# Reshaping a minibinder for a CENP-V/GFA domain protein

The target is a CENP-V/GFA domain-containing protein from unclassified Betaproteobacteria, possibly one domain of a longer chain. Its site is mostly helical, with flanking loops and a mix of nonpolar and charged side chains.

Target: MAETRATCKRCQATMTLQSVDPVCGQHGVLKVTLLQLPALVCPNMHMRFAVPDFPALLLERLAGEDMTKVPAGEKRGLLFKHYHCGACGSKLGSGEAREDTFDFDIALKDLSPFRVELTLPLYQCPACGKEQIRSLPELRKLVAPAMAHAFEAAGLHPR

Starting 65-residue binder: DKKEFKKELKKIRKSVKKAAKSGNEDASFKAINKALVEILFLWGKFSEEYRDEIKAFLKKLLKEN

Backbone model:
């Protein structure tokens, strides 16, 4: 399904499949970095996704199992944000956070492997010392917008 | 919830059609890229149950433009 050649719709030159890095974006507290991203690139540096549904494939790959390795607290309460340590249940404060980066090696069908880095603030539990993000569901909501901003910043186009 | 989702999709489609009607190829190209960004934002904003509808909308948008 991956194309190795195409005609650039912007300049009519031949596009070839290449590895592109870094492709970076941010949304809220989430910074994403894509390394060795397979993309079609023309001589004038116009870029296209290697497959038409690449954004959906990537997001599905990231939404599930790959995120479970990120240590996370738990959000409690319906109206107000109350965060608790995932290990011991103690309240997580709003204190100073330390940024850390989590790497994911991504293999999509018919594309060369590439890497996604997620850079996130970690909060330390005052009771047990565990460092963690505040909420995995909240992280998951940031991924698609952050990726969209990364694609836009890099000039990746769907056609 | 579902009503809001469909309203957002309609806005995106309308924006792309407006740019295409202008006859300006660069404007049309930029509008499609912006639409992609907005569609991915909707993916993150709404629950997984709308995922197939978003994929279908994306495929149709790219095919028409």
């Amino acid at each position: 399904m991956a194309e190795t050649r195409a005609t650039c719709k912007r300049c009519q030159a031949t596009m070839t499949l290449q590895s592109v890095d870094p492709v970076c974006g941010q949304h809220g507290v989430l910074k994403v970095t894509l390394l060795q991203l397979p993309a079609l690139v023309c001589p004038n540096m116009h870029m296209r996704f290697a497959v038409p549904d690449f954004p959906a494939l990537l997001l599905e790959r990231l939404a599930g199992e790959d995120m479970t390795k990120v240590p996370a607290g738990e959000k409690r309460g319906l109206l107000f944000k109350h965060y608790h340590c995932g290990a011991c249940g103690s309240k997580l404060g709003s204190g100073e956070a330390r940024e850390d980066t989590f790497d994911f090696d991504i293999a999509l069908k018919d594309l060369s492997p590439f890497r996604v880095e997620l850079t996130l603030p970690l909060y330390q539990c005052p009771a047990c010392g565990k460092e963690q993000i505040r909420s995995l569901p909240e992280l998951r909501k940031l991924v698609a917008p952050a990726m969209a901003h990364a694609f836009e910043a890099a000039g990746l186009h769907p056609r | 919830d579902k009503k809001e989702f469909k309203k957002e999709l309609k806005k995106i489609r309308k924006s792309v059609k407006k740019a295409a009607k202008s006859g300006n190829e660069d404007a049309s190209f930029k509008a499609i890229n912006k639409a992609l960004v907005e569609i991915l934002f909707l993916w993150g904003k709404f629950s997984e149950e709308y995922r197939d509808e978003i994929k279908a909308f994306l495929k149709k948008l790219l095919k028409e433009n």

Every structure and binding outcome here is computed, not measured. Each round makes swaps in the incumbent, the best binder so far.

## Round 1: F29->I + L40->I + N65->Q

Problem: Does F29->I + L40->I + N65->Q weaken the interaction?

Solution: Yes, predicted binding weakens. Two swaps put β-branched side chains in helix 2, and the third lengthens the last residue. Neither this variant nor the start docks convincingly, so contacts offer no explanation.

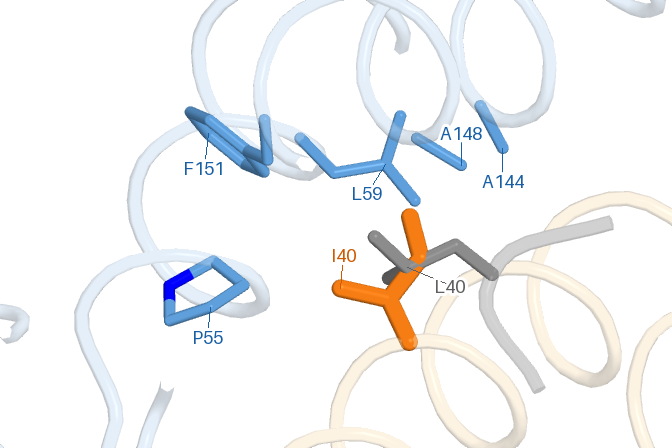
L40->I near target A144, A148 and F151, with the old side chain gray, the new one orange and the target's residues blue. Throughout, dashed lines are the polar contacts of just the one model drawn; a bond that most other predictions lack is treated as absent in the text.

## Round 2: V37->I + G44->A + R51->F

Problem: Is binding diminished in the V37->I + G44->A + R51->F variant?

Solution: Yes, in the prediction. Helix 2 gains two methyl groups and helix 3 loses a charge, but there is still no reliable placement to interpret.

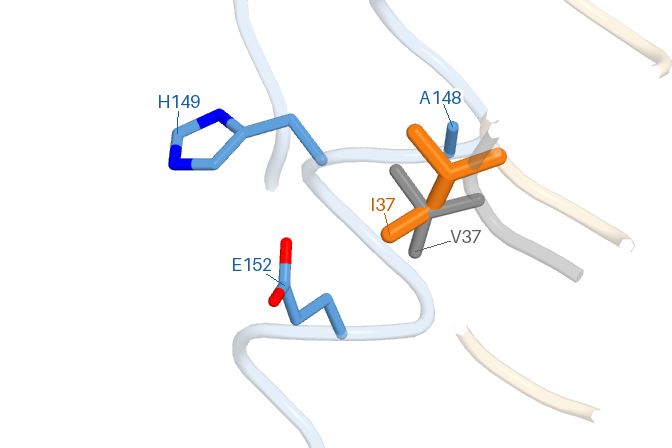
V37->I near target A148, H149 and E152.

## Round 3: K2->R + V37->I + L61->F

Problem: Quick check on K2->R + V37->I + L61->F: gain, loss, or wash?

Solution: A predicted gain, and the new incumbent. The binder now docks, with I37 against target A148, while R2 (helix 1) and F61 (helix 3) make no lasting target contact. Isoleucine's extra carbon may help, but V37->I also appears in round 2, so credit stays shared.

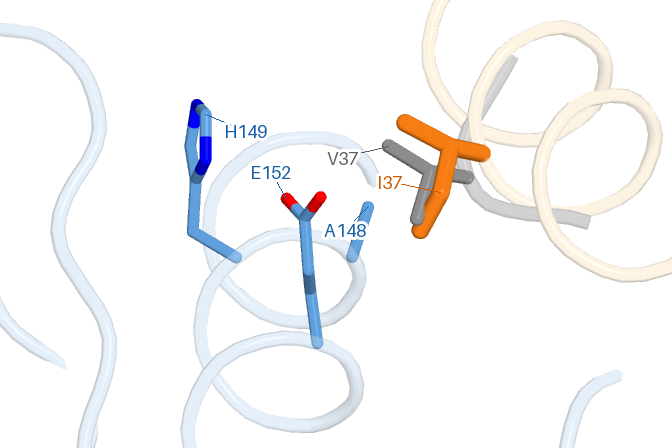
V37->I beside target A148, H149 and E152.

## Round 4: I32->L + E48->D + L62->I

Problem: True or false: I32->L + E48->D + L62->I makes a weaker binder.

Solution: True, as modelled. Position 32 leaves target P158 and R159, position 48 loses its salt bridge to target K141, and position 62 trades target D53 for P52 and P158. Binder F29 and K59 also lose contacts, suggesting a loosened interface.

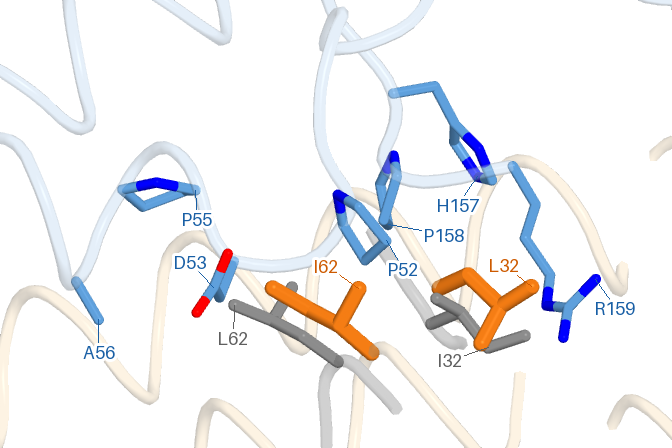
L62->I and I32->L near target P52, P55, P158 and R159.

## Round 5: F29->D + I32->F + L58->H

Problem: Does F29->D + I32->F + L58->H weaken the interaction?

Solution: Yes, predicted binding falls sharply, and docking becomes uncertain. In the incumbent, F29 rests on target R10, H157 and R159, and L58 on target A56. Both turn polar while position 32 grows, and any of these could be responsible.

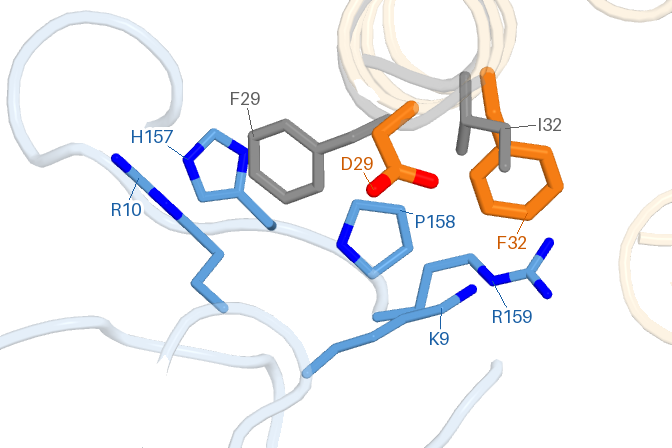
F29->D and I32->F near target R10, H157, P158 and R159.

## Round 6: I32->F

Problem: Is binding diminished in the I32->F variant?

Solution: Yes, greatly, in the model. This swap alone abolishes reliable docking and could account for round 5. Isoleucine fits against target P158 and R159, where a rigid ring probably lacks room.

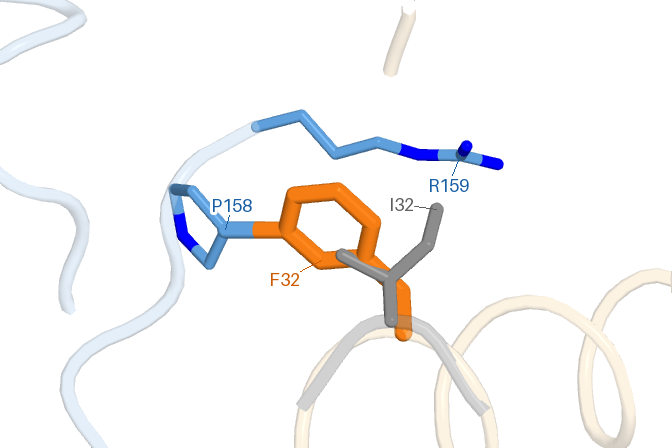
I32->F beside target P158 and R159.

## Round 7: L40->V + E48->D + L62->V

Problem: L40->V + E48->D + L62->V: gain, loss, or wash?

Solution: A large predicted loss, with no dependable placement. The incumbent's L40 covers target A144, A148 and F151, and its L62 meets target D53 and P55. Valines may fall short of these surfaces, and they also favor helices less.

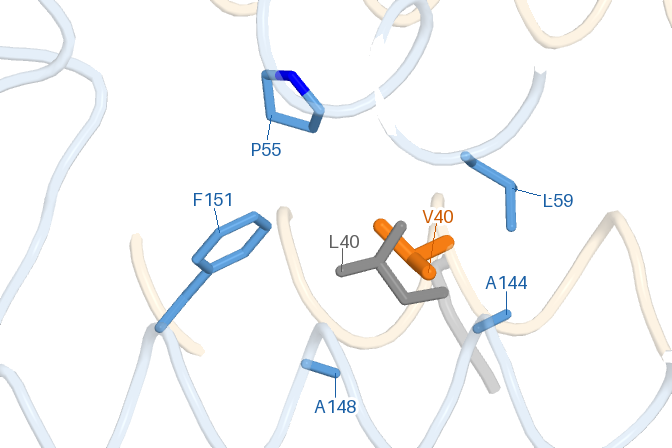
L40->V near target A144, A148 and F151.

## Round 8: S28->G + L40->H + F41->Y

Problem: True or false: S28->G + L40->H + F41->Y makes a weaker binder.

Solution: True, it is predicted to be much weaker, with no clear docking. S28 only grazes target R159, while F41 lies on target H27, P145, A148 and H149. Polar histidine on L40's nonpolar patch is one suspect, alongside the added hydroxyl and a helix-loosening glycine.

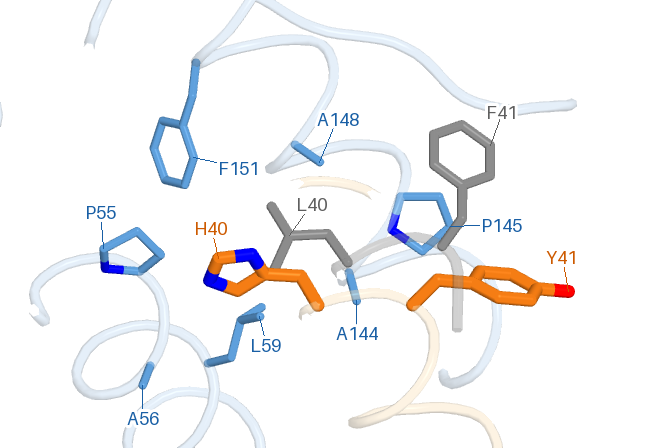
L40->H and F41->Y near target A144, P145, A148 and F151.

## Round 9: I37->H + L40->I + L62->D

Problem: Does I37->H + L40->I + L62->D weaken the interaction?

Solution: Yes, severely, by prediction, leaving no trustworthy complex. Histidine replaces a nonpolar contact with target A148, position 40 changes shape, and aspartate at 62 may repel target D53.

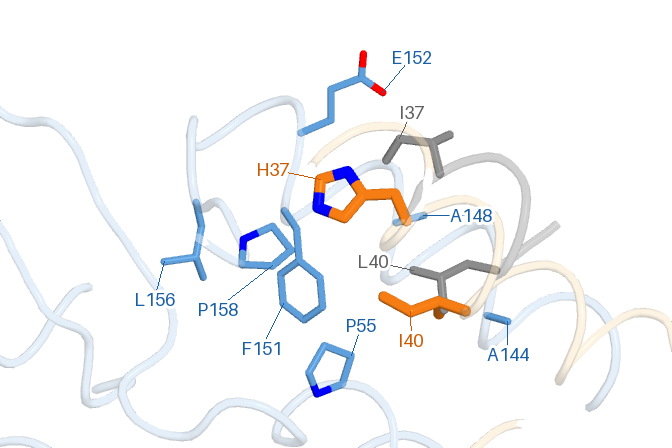
L40->I and I37->H near target A144, A148, F151 and E152.

## Round 10: E48->D

Problem: Is binding diminished in the E48->D variant?

Solution: No, predicted binding is greatly enhanced, and this becomes the incumbent. The shorter acid in helix 3 keeps the salt bridge to target K141 but no longer packs against it. Contacts alone do not explain so large a gain, though reduced flexibility may help. The losses in rounds 4 and 7 therefore probably involve the accompanying swaps.

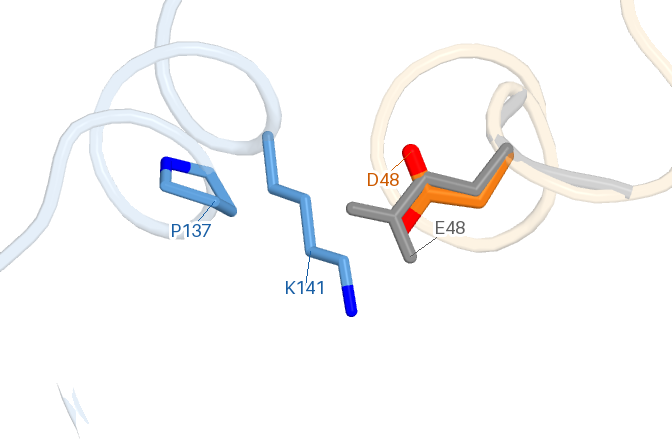
E48->D beside target P137 and K141.

## Round 11: L36->F + L40->G + G44->Q

Problem: L36->F + L40->G + G44->Q: gain, loss, or wash?

Solution: A heavy computed loss, and docking is no longer credible. The incumbent's L36, in helix 2, meets target F49, P55 and P158, and G44 skims target K141, A144 and P145. Deleting L40's side chain probably leaves a hollow, while glutamine may crowd the close approach at 44.

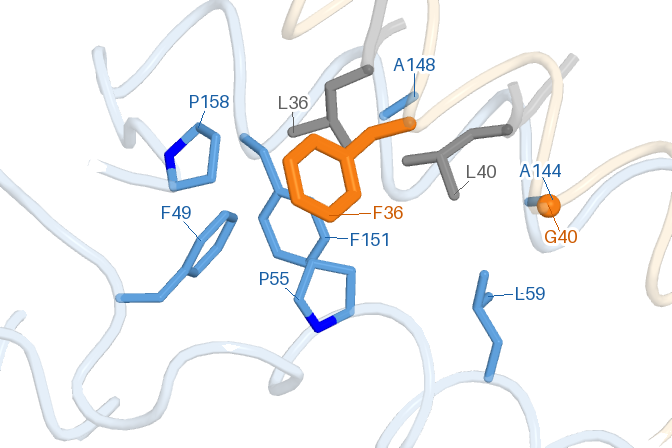
L36->F and L40->G near target F49, P55, A148 and F151.

## Round 12: E25->A + L36->Q + L40->M

Problem: True or false: E25->A + L36->Q + L40->M makes a weaker binder.

Solution: True, far weaker in the model, with no settled position. E25 has no regular target partner, so suspicion falls on a polar amide and a flexible methionine replacing two central leucines.

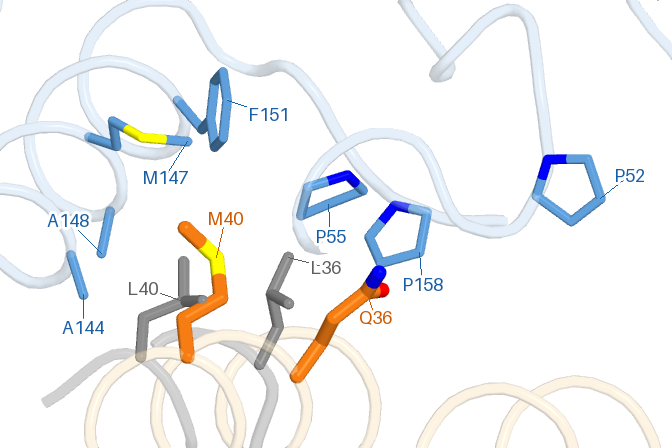
L40->M and L36->Q near target P55, A148, F151 and P158.

## Round 13: I32->V + L36->F + F41->H

Problem: Does I32->V + L36->F + F41->H weaken the interaction?

Solution: No, the modelled interaction tightens, and all three carry forward. F36 keeps leucine's partners and adds target F151. V32 merely brushes target P158, H41 retains only target P145, and binder N65 loses a backbone hydrogen bond to target R159. Aromatic packing plausibly outweighs these losses, although no swap is isolated.

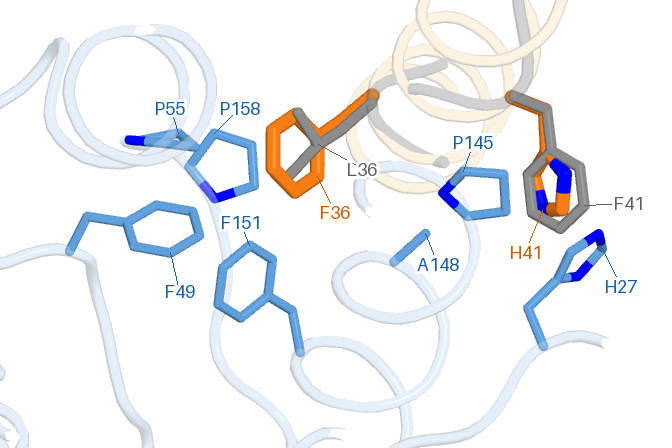
L36->F and F41->H near target F49, P145, F151 and P158.

## Round 14: F36->Y + K55->Q + L62->F

Problem: Is binding diminished in the F36->Y + K55->Q + L62->F variant?

Solution: Yes, drastically, in the prediction, and no convincing complex forms. Tyrosine brings a hydroxyl into a nonpolar pocket, glutamine cannot keep K55's salt bridge to target E60, and phenylalanine may crowd target P52, D53 and P55.

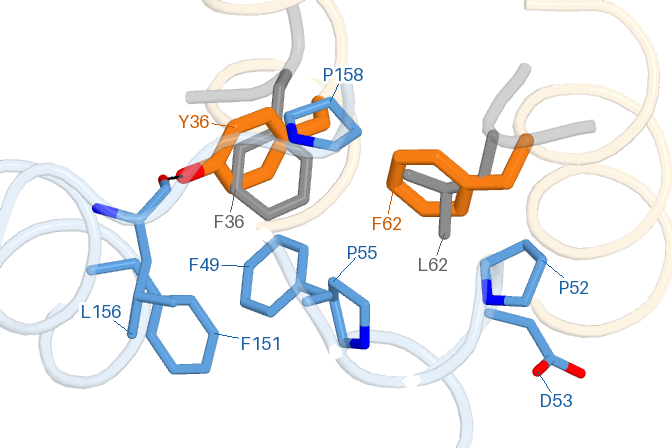
F36->Y and L62->F near target F49, P52, P55 and F151.

## Round 15: F29->I + W43->F + K55->L

Problem: F29->I + W43->F + K55->L: gain, loss, or wash?

Solution: A computed gain, giving a new incumbent. Position 29 moves from target R10 and H157 to R159, and F43 keeps tryptophan's contacts with target L59 and A144. L55, in helix 3, gives up the salt bridge but packs against target A56 and E60, suggesting that a nonpolar surface can replace the charge.

Elsewhere, binder N33 switches its hydrogen bond from target H157 to the R159 backbone, D48 loses its bridge to target K141, and K59 leaves target A56. The benefit may come from this overall reseating.

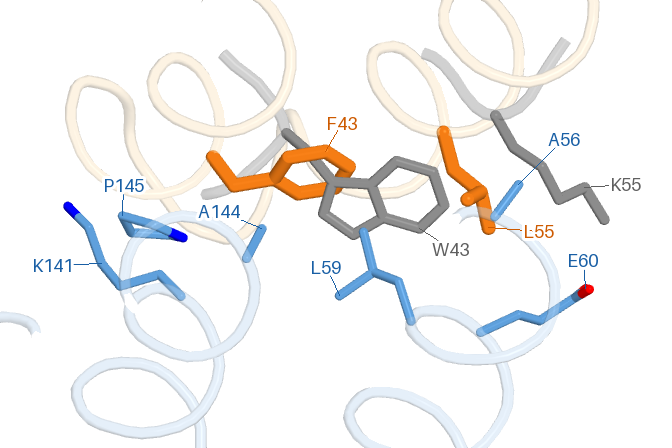
W43->F and K55->L near target A56, L59, E60 and A144.

## Round 16: N33->D + K59->E + L62->F

Problem: True or false: N33->D + K59->E + L62->F makes a weaker binder.

Solution: True, predicted binding collapses, along with reliable docking. Aspartate cannot donate a hydrogen bond to the target R159 backbone as asparagine can, and E59 puts a like charge where lysine paired with target E60. A bulkier ring at 62, by target P55, may also contribute.

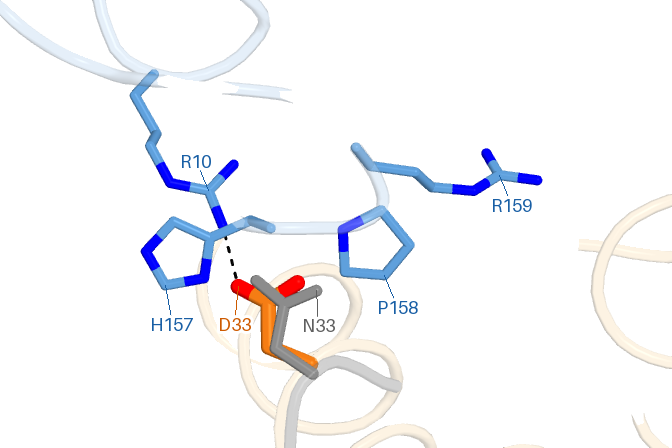
N33->D near target H157, P158 and R159.

## Round 17: K21->E + F36->L + F43->A

Problem: Does K21->E + F36->L + F43->A weaken the interaction?

Solution: Yes, as computed. Position 21 stays off the interface, but L36 loses target F151, and A43 loses target L59 and only grazes A144. Backbone hydrogen bonds from binder G44 and F46 to target K141 also vanish. New contacts, L40 with target M147 and L55 with target L59, apparently cannot compensate.

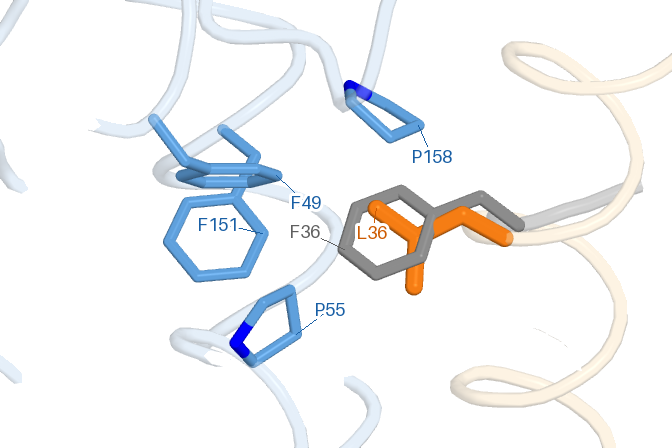
F36->L among target F49, P55, F151 and P158.

## Round 18: F36->L + K45->E + D48->Y

Problem: Is binding diminished in the F36->L + K45->E + D48->Y variant?

Solution: Yes, steeply, by prediction. L36 again misses target F151, and position 45 loses its faint touch on target K141. The incumbent's D48 meets target P137 and forms a salt bridge with R140, whereas tyrosine only leans on R140. Both backbone bonds to target K141 disappear too. The lost charge pair may explain why this fall exceeds round 17's.

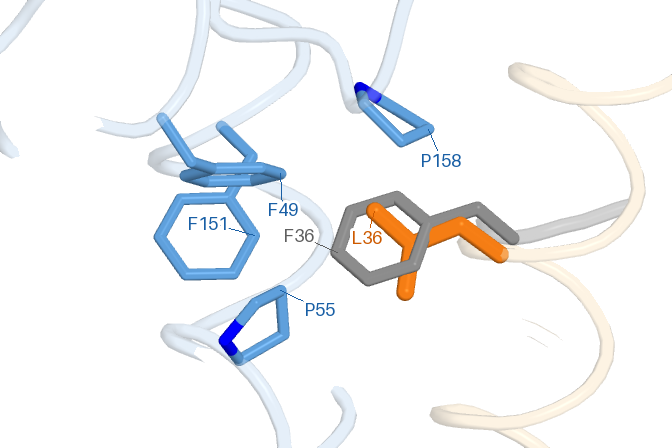
F36->L beside target F49, P55, F151 and P158.

## What the target wants

The best design comes from round 15, combines the swaps of rounds 3, 10, 13 and 15, and is predicted to bind far better than the start.

Final binder: DRKEFKKELKKIRKSVKKAAKSGNEDASIKAVNKAFIEILHLFGKFSDEYRDEILAFLKKFLKEN

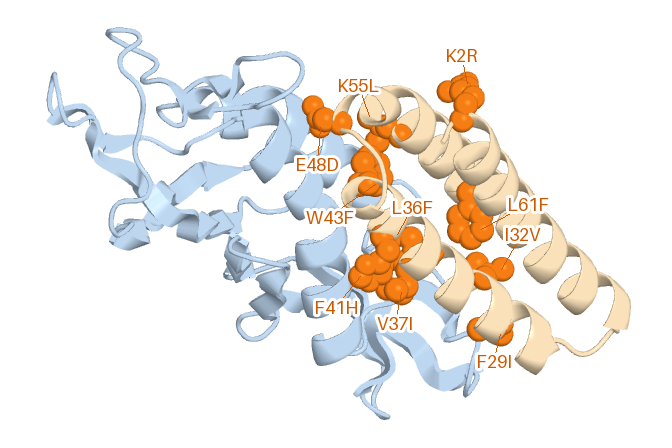
The whole final complex, with the target pale blue, the binder pale orange and side chains that differ from the start as orange spheres.

The predictions favor a nonpolar face on binder helix 2: phenylalanine at 36 among target F49, P55, F151 and P158, isoleucine at 37 on A148, leucine at 40 over A144, A148 and F151, and a ring at 43 against L59. Every variant replacing L40 fares worse, though each carries other swaps. Helix 3 extends the packing with leucines at 55, 58 and 62, along target P55, A56 and E60.

Around this core, the models favor aspartate at 48 near target R140 and K141, lysine at 59 opposite target E60, and asparagine at 33 for the target R159 backbone. Glycine at 44 probably lets the binder backbone approach target K141, and modest aliphatic side chains suit 29 and 32.

The predictions argue against phenylalanine at 32 and, less directly, against polar side chains at 36, 37 or 40, a shortened side chain at 40, bulk at 62, and acids facing target D53 or E60. Only E48->D and I32->F are tested alone, so the other preferences are inferred from combinations.